Engineer: The target is a selenoprotein W-related protein from Alicyclobacillus, and the sequence shown may be only one of its domains. Its binding site mixes greasy side chains with charged ones and with polar backbone groups. How does a small helical binder cover the grease without leaving the polar groups unsatisfied?

Analyst: That is the central problem: oily side chains have to meet the oily patch, while polar and charged ones have to find partners around it. Everything said here about structure or binding comes from computation, not from experiment.

Engineer: Here are the two starting sequences.

Target: MADGVSLRIEYCTSCGFLSVAMRVAEELLNRYRSGIAKLVFVPHFGDGSFDVYLDDECIFSKHEQGRFPERMEICEILEPYIRLI

Starting binder, 92 residues: SKEARRAKFAMLREQMPIVVDHMAIEMANAGDAEKGRRMRDDAKERFAKALDGLKNGTLSRDEFLREGEELAKKYDNPLLARLARILLALAN

The two are predicted to dock like this:
């Protein structure tokens, strides 16, 4: 099966969070390659958001965690989901 | 499948200009608004042509990555090279 997970990164563009979103995207793509079927960048303005969704389920929120994701952290969160596919 | 491949490239053609617009916004916020506008217009055109070439087999993966590196150098914005790497990875 060539199917993979769908990811969405929502981030505050006006806050300068694009670089973090792109770092996370590249980490995920380098580690899982074809296991990621879709990756969508959704901008926000003025709200300070940084949220990552797996199949529309929020798996990381800067608001809830009080910080940006650490290096490879999103990959570690996804690991059980990718294994099941 | 050919259908899945066409859908992936359609998605890339939709997402690329959105990300490039966001880069231009960040450049403007950093005081480089004019360079950001030139980068936006240039990168959108060059990435669109490169994606079409990659889709049609007229542009190699290495040539695609080189386009991103050239854009990053031209506008002093390393995110353009990273965007090329992301787009290429999603095109698989």
């Amino acid at each position: 099966m060539a199917d993979g997970v769908s990811l969405r990164i929502e981030y505050c563009t006006s806050c300068g969070f694009l670089s973090v979103a792109m770092r996370v995207a590249e980490e995920l793509l380098n580690r899982y390659r074809s296991g990621i079927a879709k990756l969508v960048f959704v901008p926000h303005f003025g709200d300070g958001s940084f949220d990552v969704y797996l199949d529309d389920e929020c798996i990381f929120s800067k608001h809830e965690q009080g910080r940006f994701p650490e290096r490879m952290e999103i990959c570690e969160i996804l690991e059980p989901y990718i294994r099941l596919i | 499948s050919k259908e899945a491949r066409r859908a992936k490239f359609a998605m890339l053609r939709e997402q690329m200009p959105i990300v490039v617009d966001h880069m231009a916004i960040e450049m403007a916020n950093a005081g480089d608004a004019e360079k950001g506008r030139r980068m936006r217009d240039d990168a959108k055109e060059r990435f669109a042509k490169a994606l079409d070439g990659l889709k049609n087999g007229t542009l190699s993966r290495d040539e695609f990555l080189r386009e991103g590196e050239e854009l990053a150098k031209k506008y002093d914005n390393p995110l353009l090279a990273r965007l090329a790497r992301i787009l290429l990875a999603l095109a698989n």

Analyst: The binder's first and fourth helices do the work. From helix 1, binder Gln15 hydrogen-bonds to the backbone of target Phe41, binder His22 to target Tyr11, and binder Glu26 to the backbone of target Leu18. From helix 4, binder Leu79, Leu83 and Ile86 cover target Met22, while binder Arg82 and Arg85 form salt bridges with target Glu26. This design is the first incumbent.

Engineer: Start near the beginning of helix 1, with the mutation K2R. What does it do?

Analyst: The modelled interaction is essentially unchanged, so the incumbent stays. Neither Lys2 nor Arg2 holds a lasting contact with the target. The mutation also keeps the positive charge, so a flat result is probably what such a conservative swap gives away from the interface.

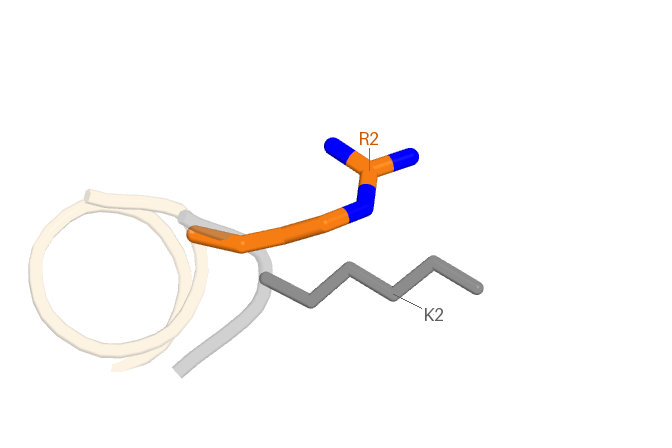
K2R in close-up, old side chain gray and new one orange, with the old binder laid onto the new pose; target residues would be blue, but none is close enough to be drawn. The close-ups each come from a single predicted structure, whose polar contacts are dashed; the text counts only contacts that most of the models share.

Engineer: Further along helix 1, what about E26W?

Analyst: This variant is predicted to destabilize the complex, and the incumbent is kept. Binder Glu26 touches target Gly16 and Leu18, and its side chain hydrogen-bonds to the backbone of Leu18. Trp26 lies against target Ser14, Cys15 and Gly16 instead, without that bond, and binder Ile25 loses its contact with target Phe45. The likely reason is that a large aromatic ring does not replace a compact, charged hydrogen-bonding group here.

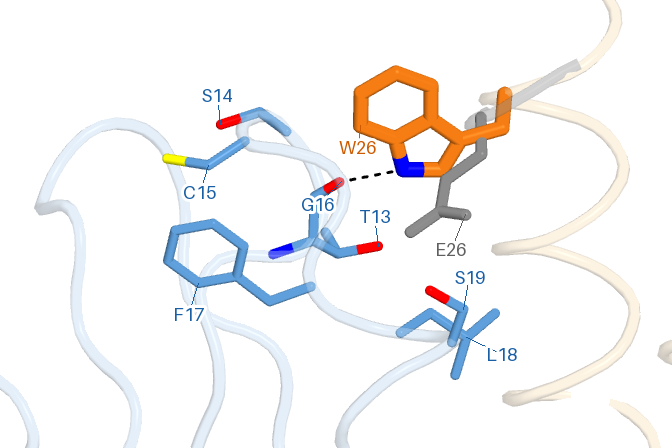
E26W in close-up, with target residues Thr13, Ser14, Cys15, Gly16, Phe17, Leu18 and Ser19.

Engineer: Now a pair, one mutation in each contacting helix: V19F+A89V.

Analyst: The modelled interaction gets weaker, so neither mutation is carried forward. Binder Val19 sits against target Met22 and Phe41; Phe19 keeps only Phe41. On helix 4, Val89 still meets target Leu29 and adds Arg33. Elsewhere, binder Met11 loses target Lys38, and Gln15 loses both its contact with Val40 and its bond to the backbone of Phe41. The bulk of Phe19 may disturb its helix 1 neighbours, but the pair does not show which mutation is responsible.

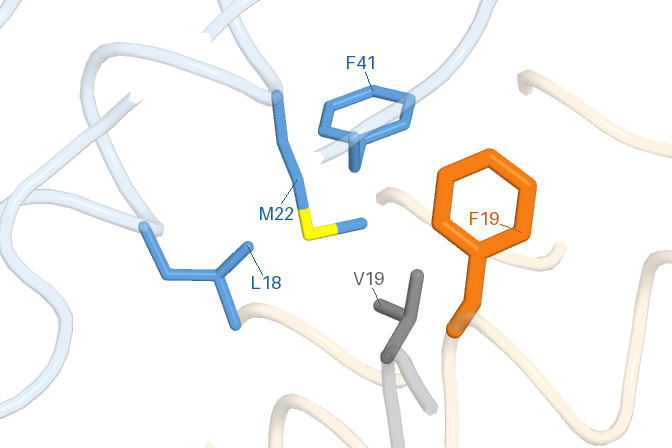
V19F in close-up, with target residues Leu18, Met22 and Phe41.

Engineer: What happens on helix 4 with L79A?

Analyst: The complex is predicted to be less stable, and the incumbent remains. Binder Leu79 spans target Leu18, Ser19 and Met22, whereas Ala79 reaches only Met22. Binder Val19 and Leu83 also lose their contacts with Met22. A plausible reading is that alanine is simply too small to fill the space leucine occupies.

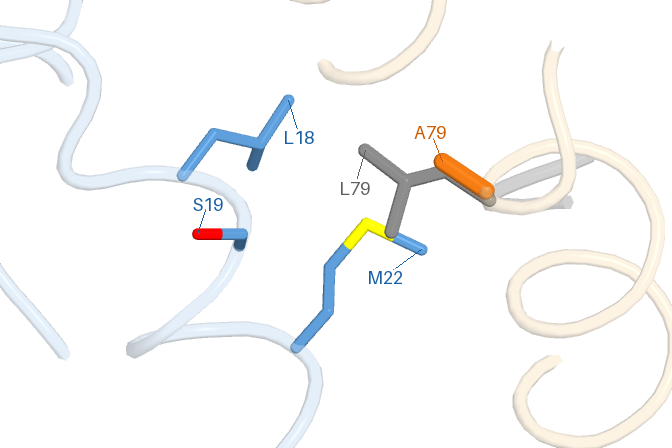
L79A in close-up, with target residues Leu18, Ser19 and Met22.

Engineer: Back to helix 1, and P17E.

Analyst: The modelled interaction gets stronger, and this variant becomes the incumbent, so Glu17 is carried forward. The contacts do not explain it: neither Pro17 nor Glu17 holds on to any target residue. One possible reason lies within the binder, since proline generally suits the middle of a helix poorly and glutamate is well tolerated there.

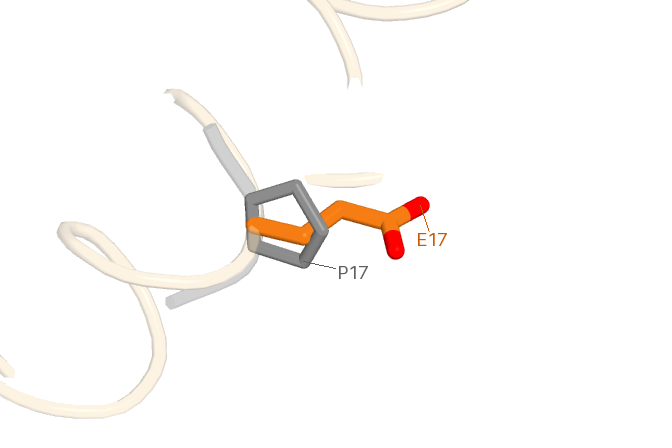
P17E in close-up, with no target residue close enough to be drawn.

Engineer: With Glu17 in place, how does H22I fare?

Analyst: It is predicted to destabilize the complex, so His22 stays. The histidine hydrogen-bonds to target Tyr11 and touches Pro43. Ile22 actually touches more residues, namely target Tyr11, Thr13, Leu18 and Pro43, but it has no hydrogen bond to offer. The probable lesson is that extra greasy contact does not make up for the lost polar partner of Tyr11.

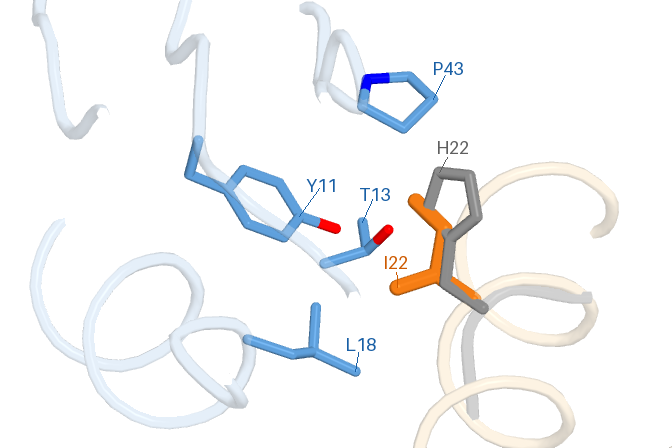
H22I in close-up, with target residues Tyr11, Thr13, Leu18 and Pro43.

Engineer: And M11E, earlier on the same helix?

Analyst: The modelled interaction holds level, and the incumbent keeps Met11. That methionine only grazes target Lys38, while Glu11 rests against the lysine and forms a salt bridge with it. Opposite charges attract, so a gain would seem reasonable, yet none is predicted. The contacts do not say why.

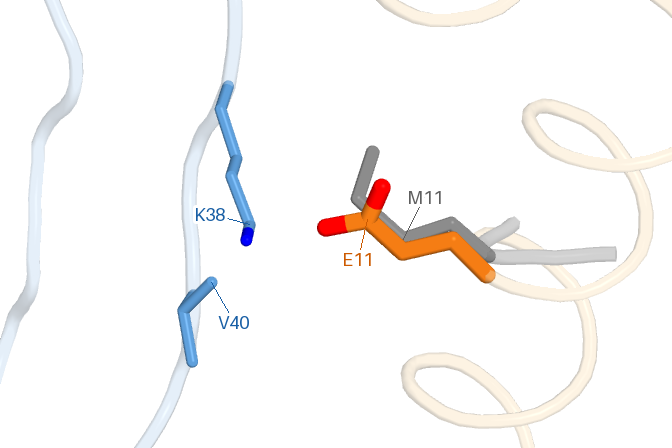
M11E in close-up, with target residues Lys38 and Val40.

Engineer: Next is a pair across both helices, H22Q+R82T.

Analyst: There is no real change in the predicted interaction, and the incumbent stands. Gln22 touches target Thr13 and Pro43 but lacks histidine's hydrogen bond to Tyr11. Thr82 keeps arginine's contact with target Met22 while giving up Arg23 and the salt bridge with Glu26. Those losses might be expected to cost something. One mutation may offset the other, but the pair cannot show it.

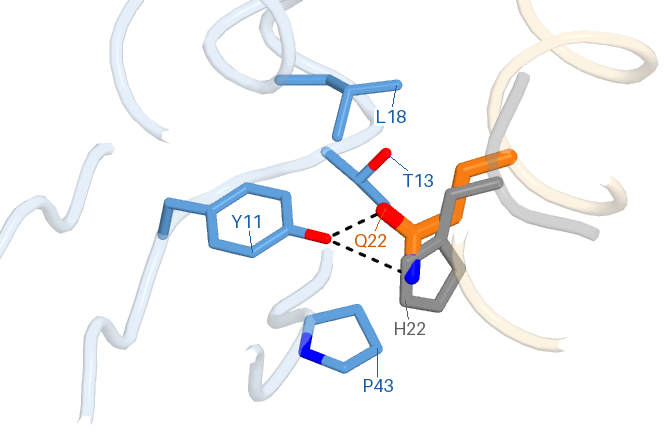
H22Q in close-up, with target residues Tyr11, Thr13, Leu18 and Pro43.

Engineer: What about V19R+L90N, again one mutation per helix?

Analyst: The modelled interaction becomes much weaker, and the incumbent is untouched. Binder Val19 meets target Leu18, Met22 and Phe41, and binder Leu90 meets Leu29 and Leu39. For the variant, the prediction settles on no trustworthy placement, so there are no new contacts to read. A charged and a polar side chain replacing two greasy ones against a greasy surface is the likely trouble, though the two effects cannot be separated.

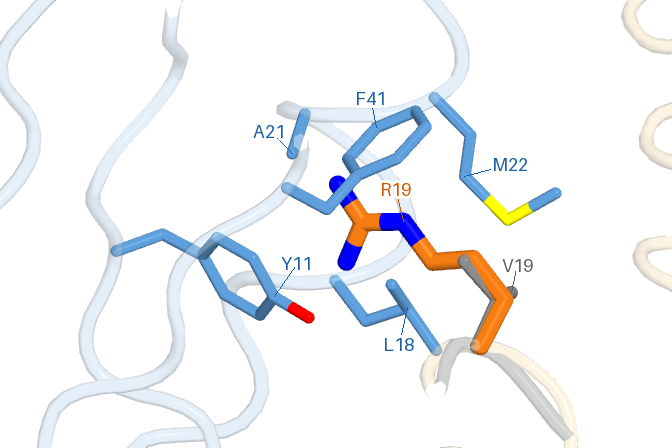
V19R in close-up, the variant laid onto the earlier design's pose, with target residues Tyr11, Leu18, Ala21, Met22 and Phe41.

Engineer: Does K2R behave differently now that the incumbent carries Glu17?

Analyst: No, the predicted interaction again stays about where it was, and Lys2 is retained. Both side chains remain clear of the target, and the charge is the same. The new background makes no visible difference to this position.

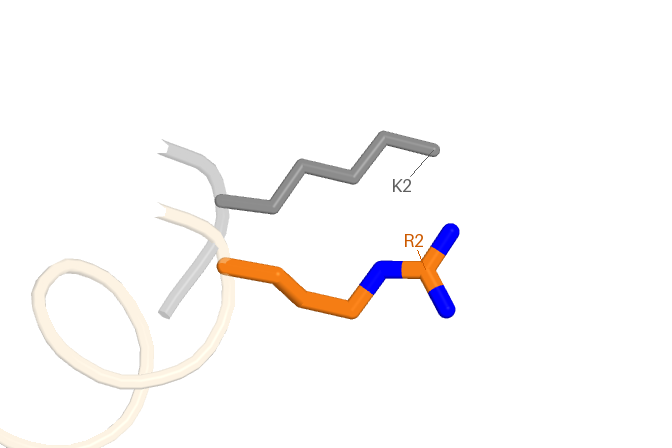
K2R in close-up, with no target residue close enough to be drawn.

Engineer: Then consider M23Q+I86V, a change to the greasy side chains on both helices.

Analyst: The variant is predicted to destabilize the complex strongly, so both original residues stay. Binder Met23 covers target Leu18 and Met22; Gln23 has only a glancing touch on Leu18. Val86 keeps target Met22, Glu26 and Leu29 and adds Ala25, but no longer reaches Phe41. Binder Glu26 and Leu79 also lose contacts, with target Leu18 and Ser19 respectively. Putting a polar glutamine on a greasy patch is a reasonable suspect, but the shorter Val86 could contribute too.

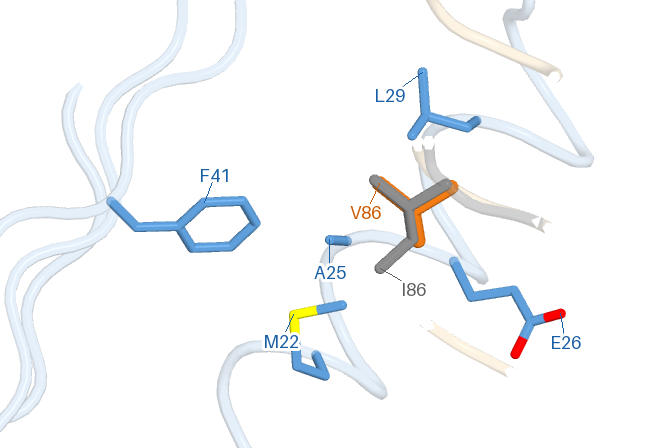
I86V in close-up, with target residues Met22, Ala25, Glu26, Leu29 and Phe41.

Engineer: Position 82 comes up again, this time alone: R82H.

Analyst: The modelled interaction weakens, and Arg82 is kept. The arginine touches target Met22 and Arg23 and forms a salt bridge with Glu26. His82 keeps only a hydrogen bond to Glu26. Losing the salt bridge is not a sufficient explanation, because Thr82 loses it too in a variant that stays level, albeit alongside H22Q. Thr82 does keep Met22, so losing that greasy contact may matter more.

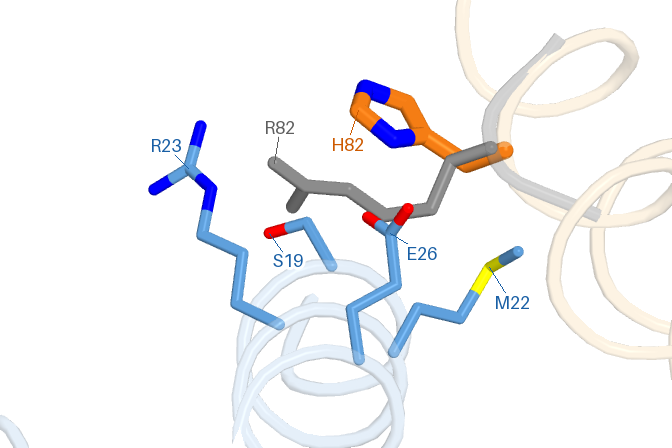
R82H in close-up, with target residues Ser19, Met22, Arg23 and Glu26.

Engineer: How about Q15F+L79T?

Analyst: The predicted interaction is far weaker, and neither mutation is adopted. Binder Gln15 touches target Val40 and hydrogen-bonds to the backbone of Phe41; Phe15 touches Phe41 but makes no such bond. Thr79 has only a faint hold on target Ser19 and Met22, where leucine sits firmly. Binder Val19 and Met23 lose contacts as well. Losing a hydrogen bond and greasy bulk together probably hurts, but the share of each stays unknown.

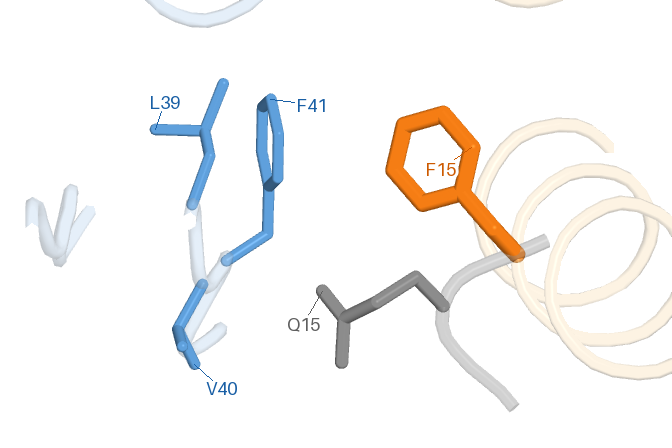
Q15F in close-up, with target residues Leu39, Val40 and Phe41.

Engineer: Return to position 22, with H22N.

Analyst: This variant is predicted to stabilize the complex by a wide margin, and it becomes the incumbent, carrying Asn22 together with Glu17. Asn22 keeps histidine's hydrogen bond to target Tyr11 and touches Tyr11, Thr13, Leu18 and Pro43. The only loss is a contact between binder Leu90 and target Leu39. Ile22 touches the same four residues without the hydrogen bond and does worse, so the combination of polarity and close fit is a likely reason for the gain.

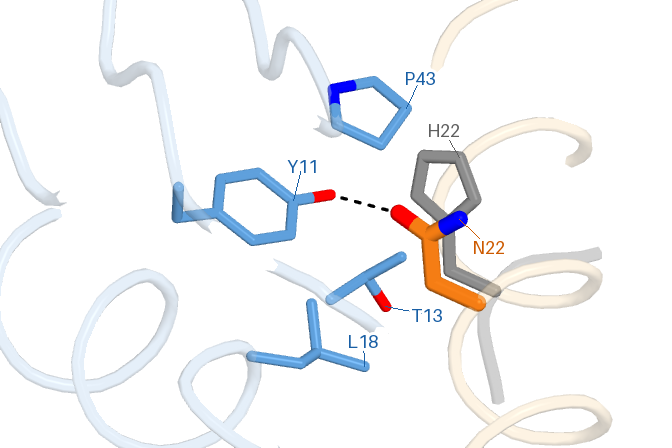
H22N in close-up, with target residues Tyr11, Thr13, Leu18 and Pro43.

Engineer: With Asn22 in place, what does D32E do in the loop?

Analyst: Very little: the modelled interaction is effectively the same, and Asp32 remains. Neither side chain keeps a contact with the target, and both are acidic. A slightly longer side chain with the same charge probably has nothing to act on here.

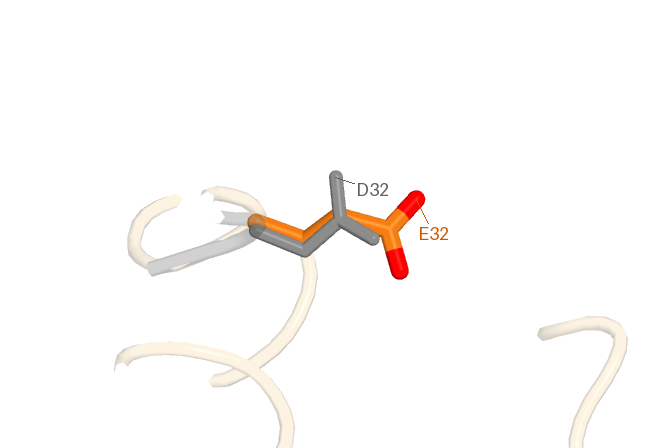
D32E in close-up, with no target residue close enough to be drawn.

Engineer: Try position 15 by itself, then, as Q15M.

Analyst: The complex is predicted to lose stability, and Gln15 is kept. Met15 touches target Leu39 and Phe41, but the contact with Val40 and the hydrogen bond to the backbone of Phe41 are gone. Binder Leu79 gains target Leu18, while Ile86 loses Phe41. Phe15 lacks the same bond in its weaker pair, so the likely reason is that a greasy side chain cannot replace glutamine's polar end.

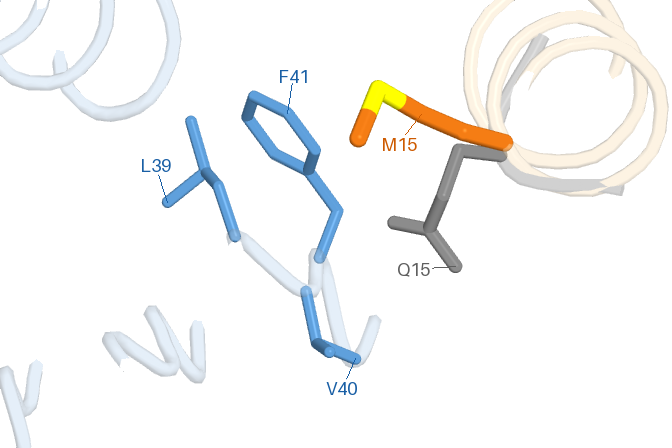
Q15M in close-up, with target residues Leu39, Val40 and Phe41.

Engineer: What about helix 3, with R61E?

Analyst: The predicted interaction barely moves, so Arg61 stays. The arginine lies near target Arg33, a pairing of like charges, and Glu61 removes it. Relief from repulsion might be expected to help, but Glu61 makes no lasting contact with the target. The charge effect at this spot is probably small.

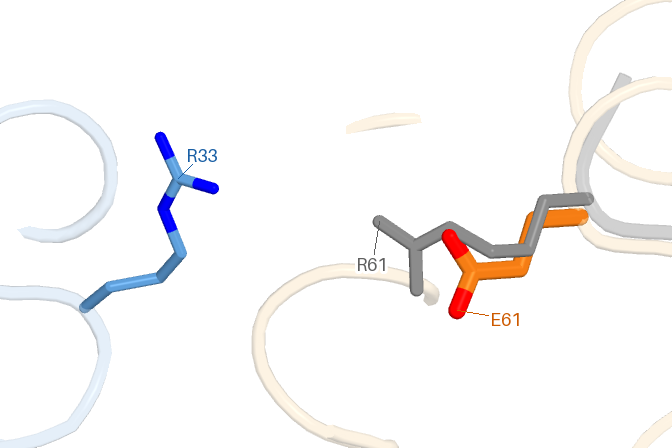
R61E in close-up, with target residue Arg33.

Engineer: And R85H, on helix 4?

Analyst: The modelled interaction gets weaker, and the incumbent keeps Arg85. The arginine rests against target Glu26 and forms a salt bridge with it, whereas His85 holds no target residue. Binder Leu83 also loses target Met22. The shorter, less strongly basic histidine probably fails to replace arginine's reach and charge.

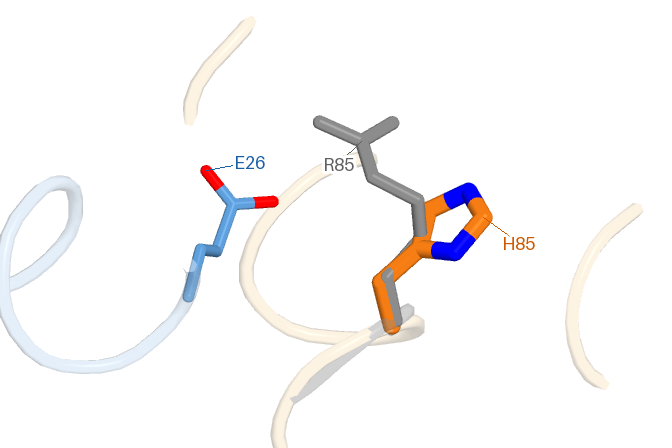
R85H in close-up, with target residue Glu26.

Engineer: Now two mutations on helix 1 together: M11Y+N22S.

Analyst: The variant is predicted to stabilize the complex further, and it replaces the incumbent. Binder Tyr11 touches target Lys38 and Leu39, and its side chain hydrogen-bonds to the backbone of Leu39; Met11 touches only Lys38. Ser22 keeps the bond to target Tyr11, gives up contact with Pro43, and gains a hydrogen bond from its own backbone to Thr13. Nearby, binder Ile18 now meets target Phe41, Ile25 meets Thr13, and Glu26 hydrogen-bonds to Thr13. The added polar pairing plausibly helps, but the credit belongs to the pair.

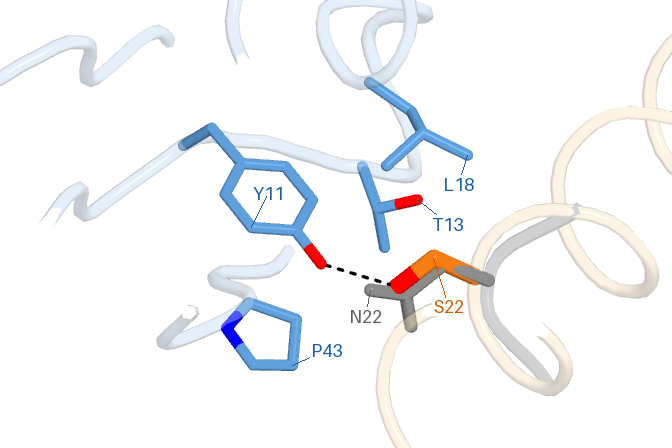
N22S in close-up, with target residues Tyr11, Thr13, Leu18 and Pro43.

Engineer: Which design is the overall best, and how does it compare with the start?

Analyst: It is this last incumbent, which differs from the start by M11Y, P17E and H22S. Its modelled interaction is far stronger than the starting design's, and its interface is predicted with confidence. Whether it binds in reality is unknown.

Final binder: SKEARRAKFAYLREQMEIVVDSMAIEMANAGDAEKGRRMRDDAKERFAKALDGLKNGTLSRDEFLREGEELAKKYDNPLLARLARILLALAN

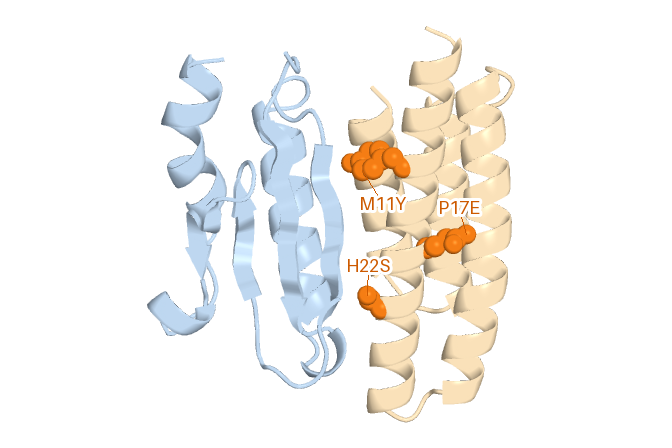
The whole final complex, target in pale blue and binder in pale orange, with the side chains that differ from the start shown as orange spheres.

Engineer: So what does this target want from a binder?

Analyst: The predictions favor greasy side chains at the centre and well-matched polar ones around them. Leu79 is the clearest greasy case: alanine alone weakens the modelled interaction, and threonine does no better within a pair. Val19, Met23, Ile86 and Leu90 also cover the oily patch around target Met22, Leu29 and Phe41. Their replacements appear only in weaker pairs, so the advice to keep them greasy, and to avoid arginine or extra bulk at 19, is more tentative.

Engineer: And the polar positions?

Analyst: At 15, the predictions favor glutamine, which pairs with the backbone of target Phe41; methionine and phenylalanine cannot. At 22, they favor a small polar residue that bonds to target Tyr11. Asparagine is the clean evidence, serine arrives with M11Y, and isoleucine is one to avoid. At 26, glutamate is preferred over tryptophan, since it pairs with the backbone of target Leu18.

Engineer: What about the charges, and the positions off the interface?

Analyst: Arg85 is favored opposite target Glu26, and histidine is a poor substitute. Arg82 is also preferred to histidine, though threonine is tolerated in one pair, so its salt bridge looks less decisive. At 11, glutamate changes nothing despite pairing with target Lys38, while tyrosine looks promising but is untested alone. Position 17 favors glutamate over proline without touching the target, a reminder that contacts do not explain everything. The conservative swaps at 2 and 32, and the charge reversal at 61, make no predicted difference, so effort is better spent where the helices meet the target.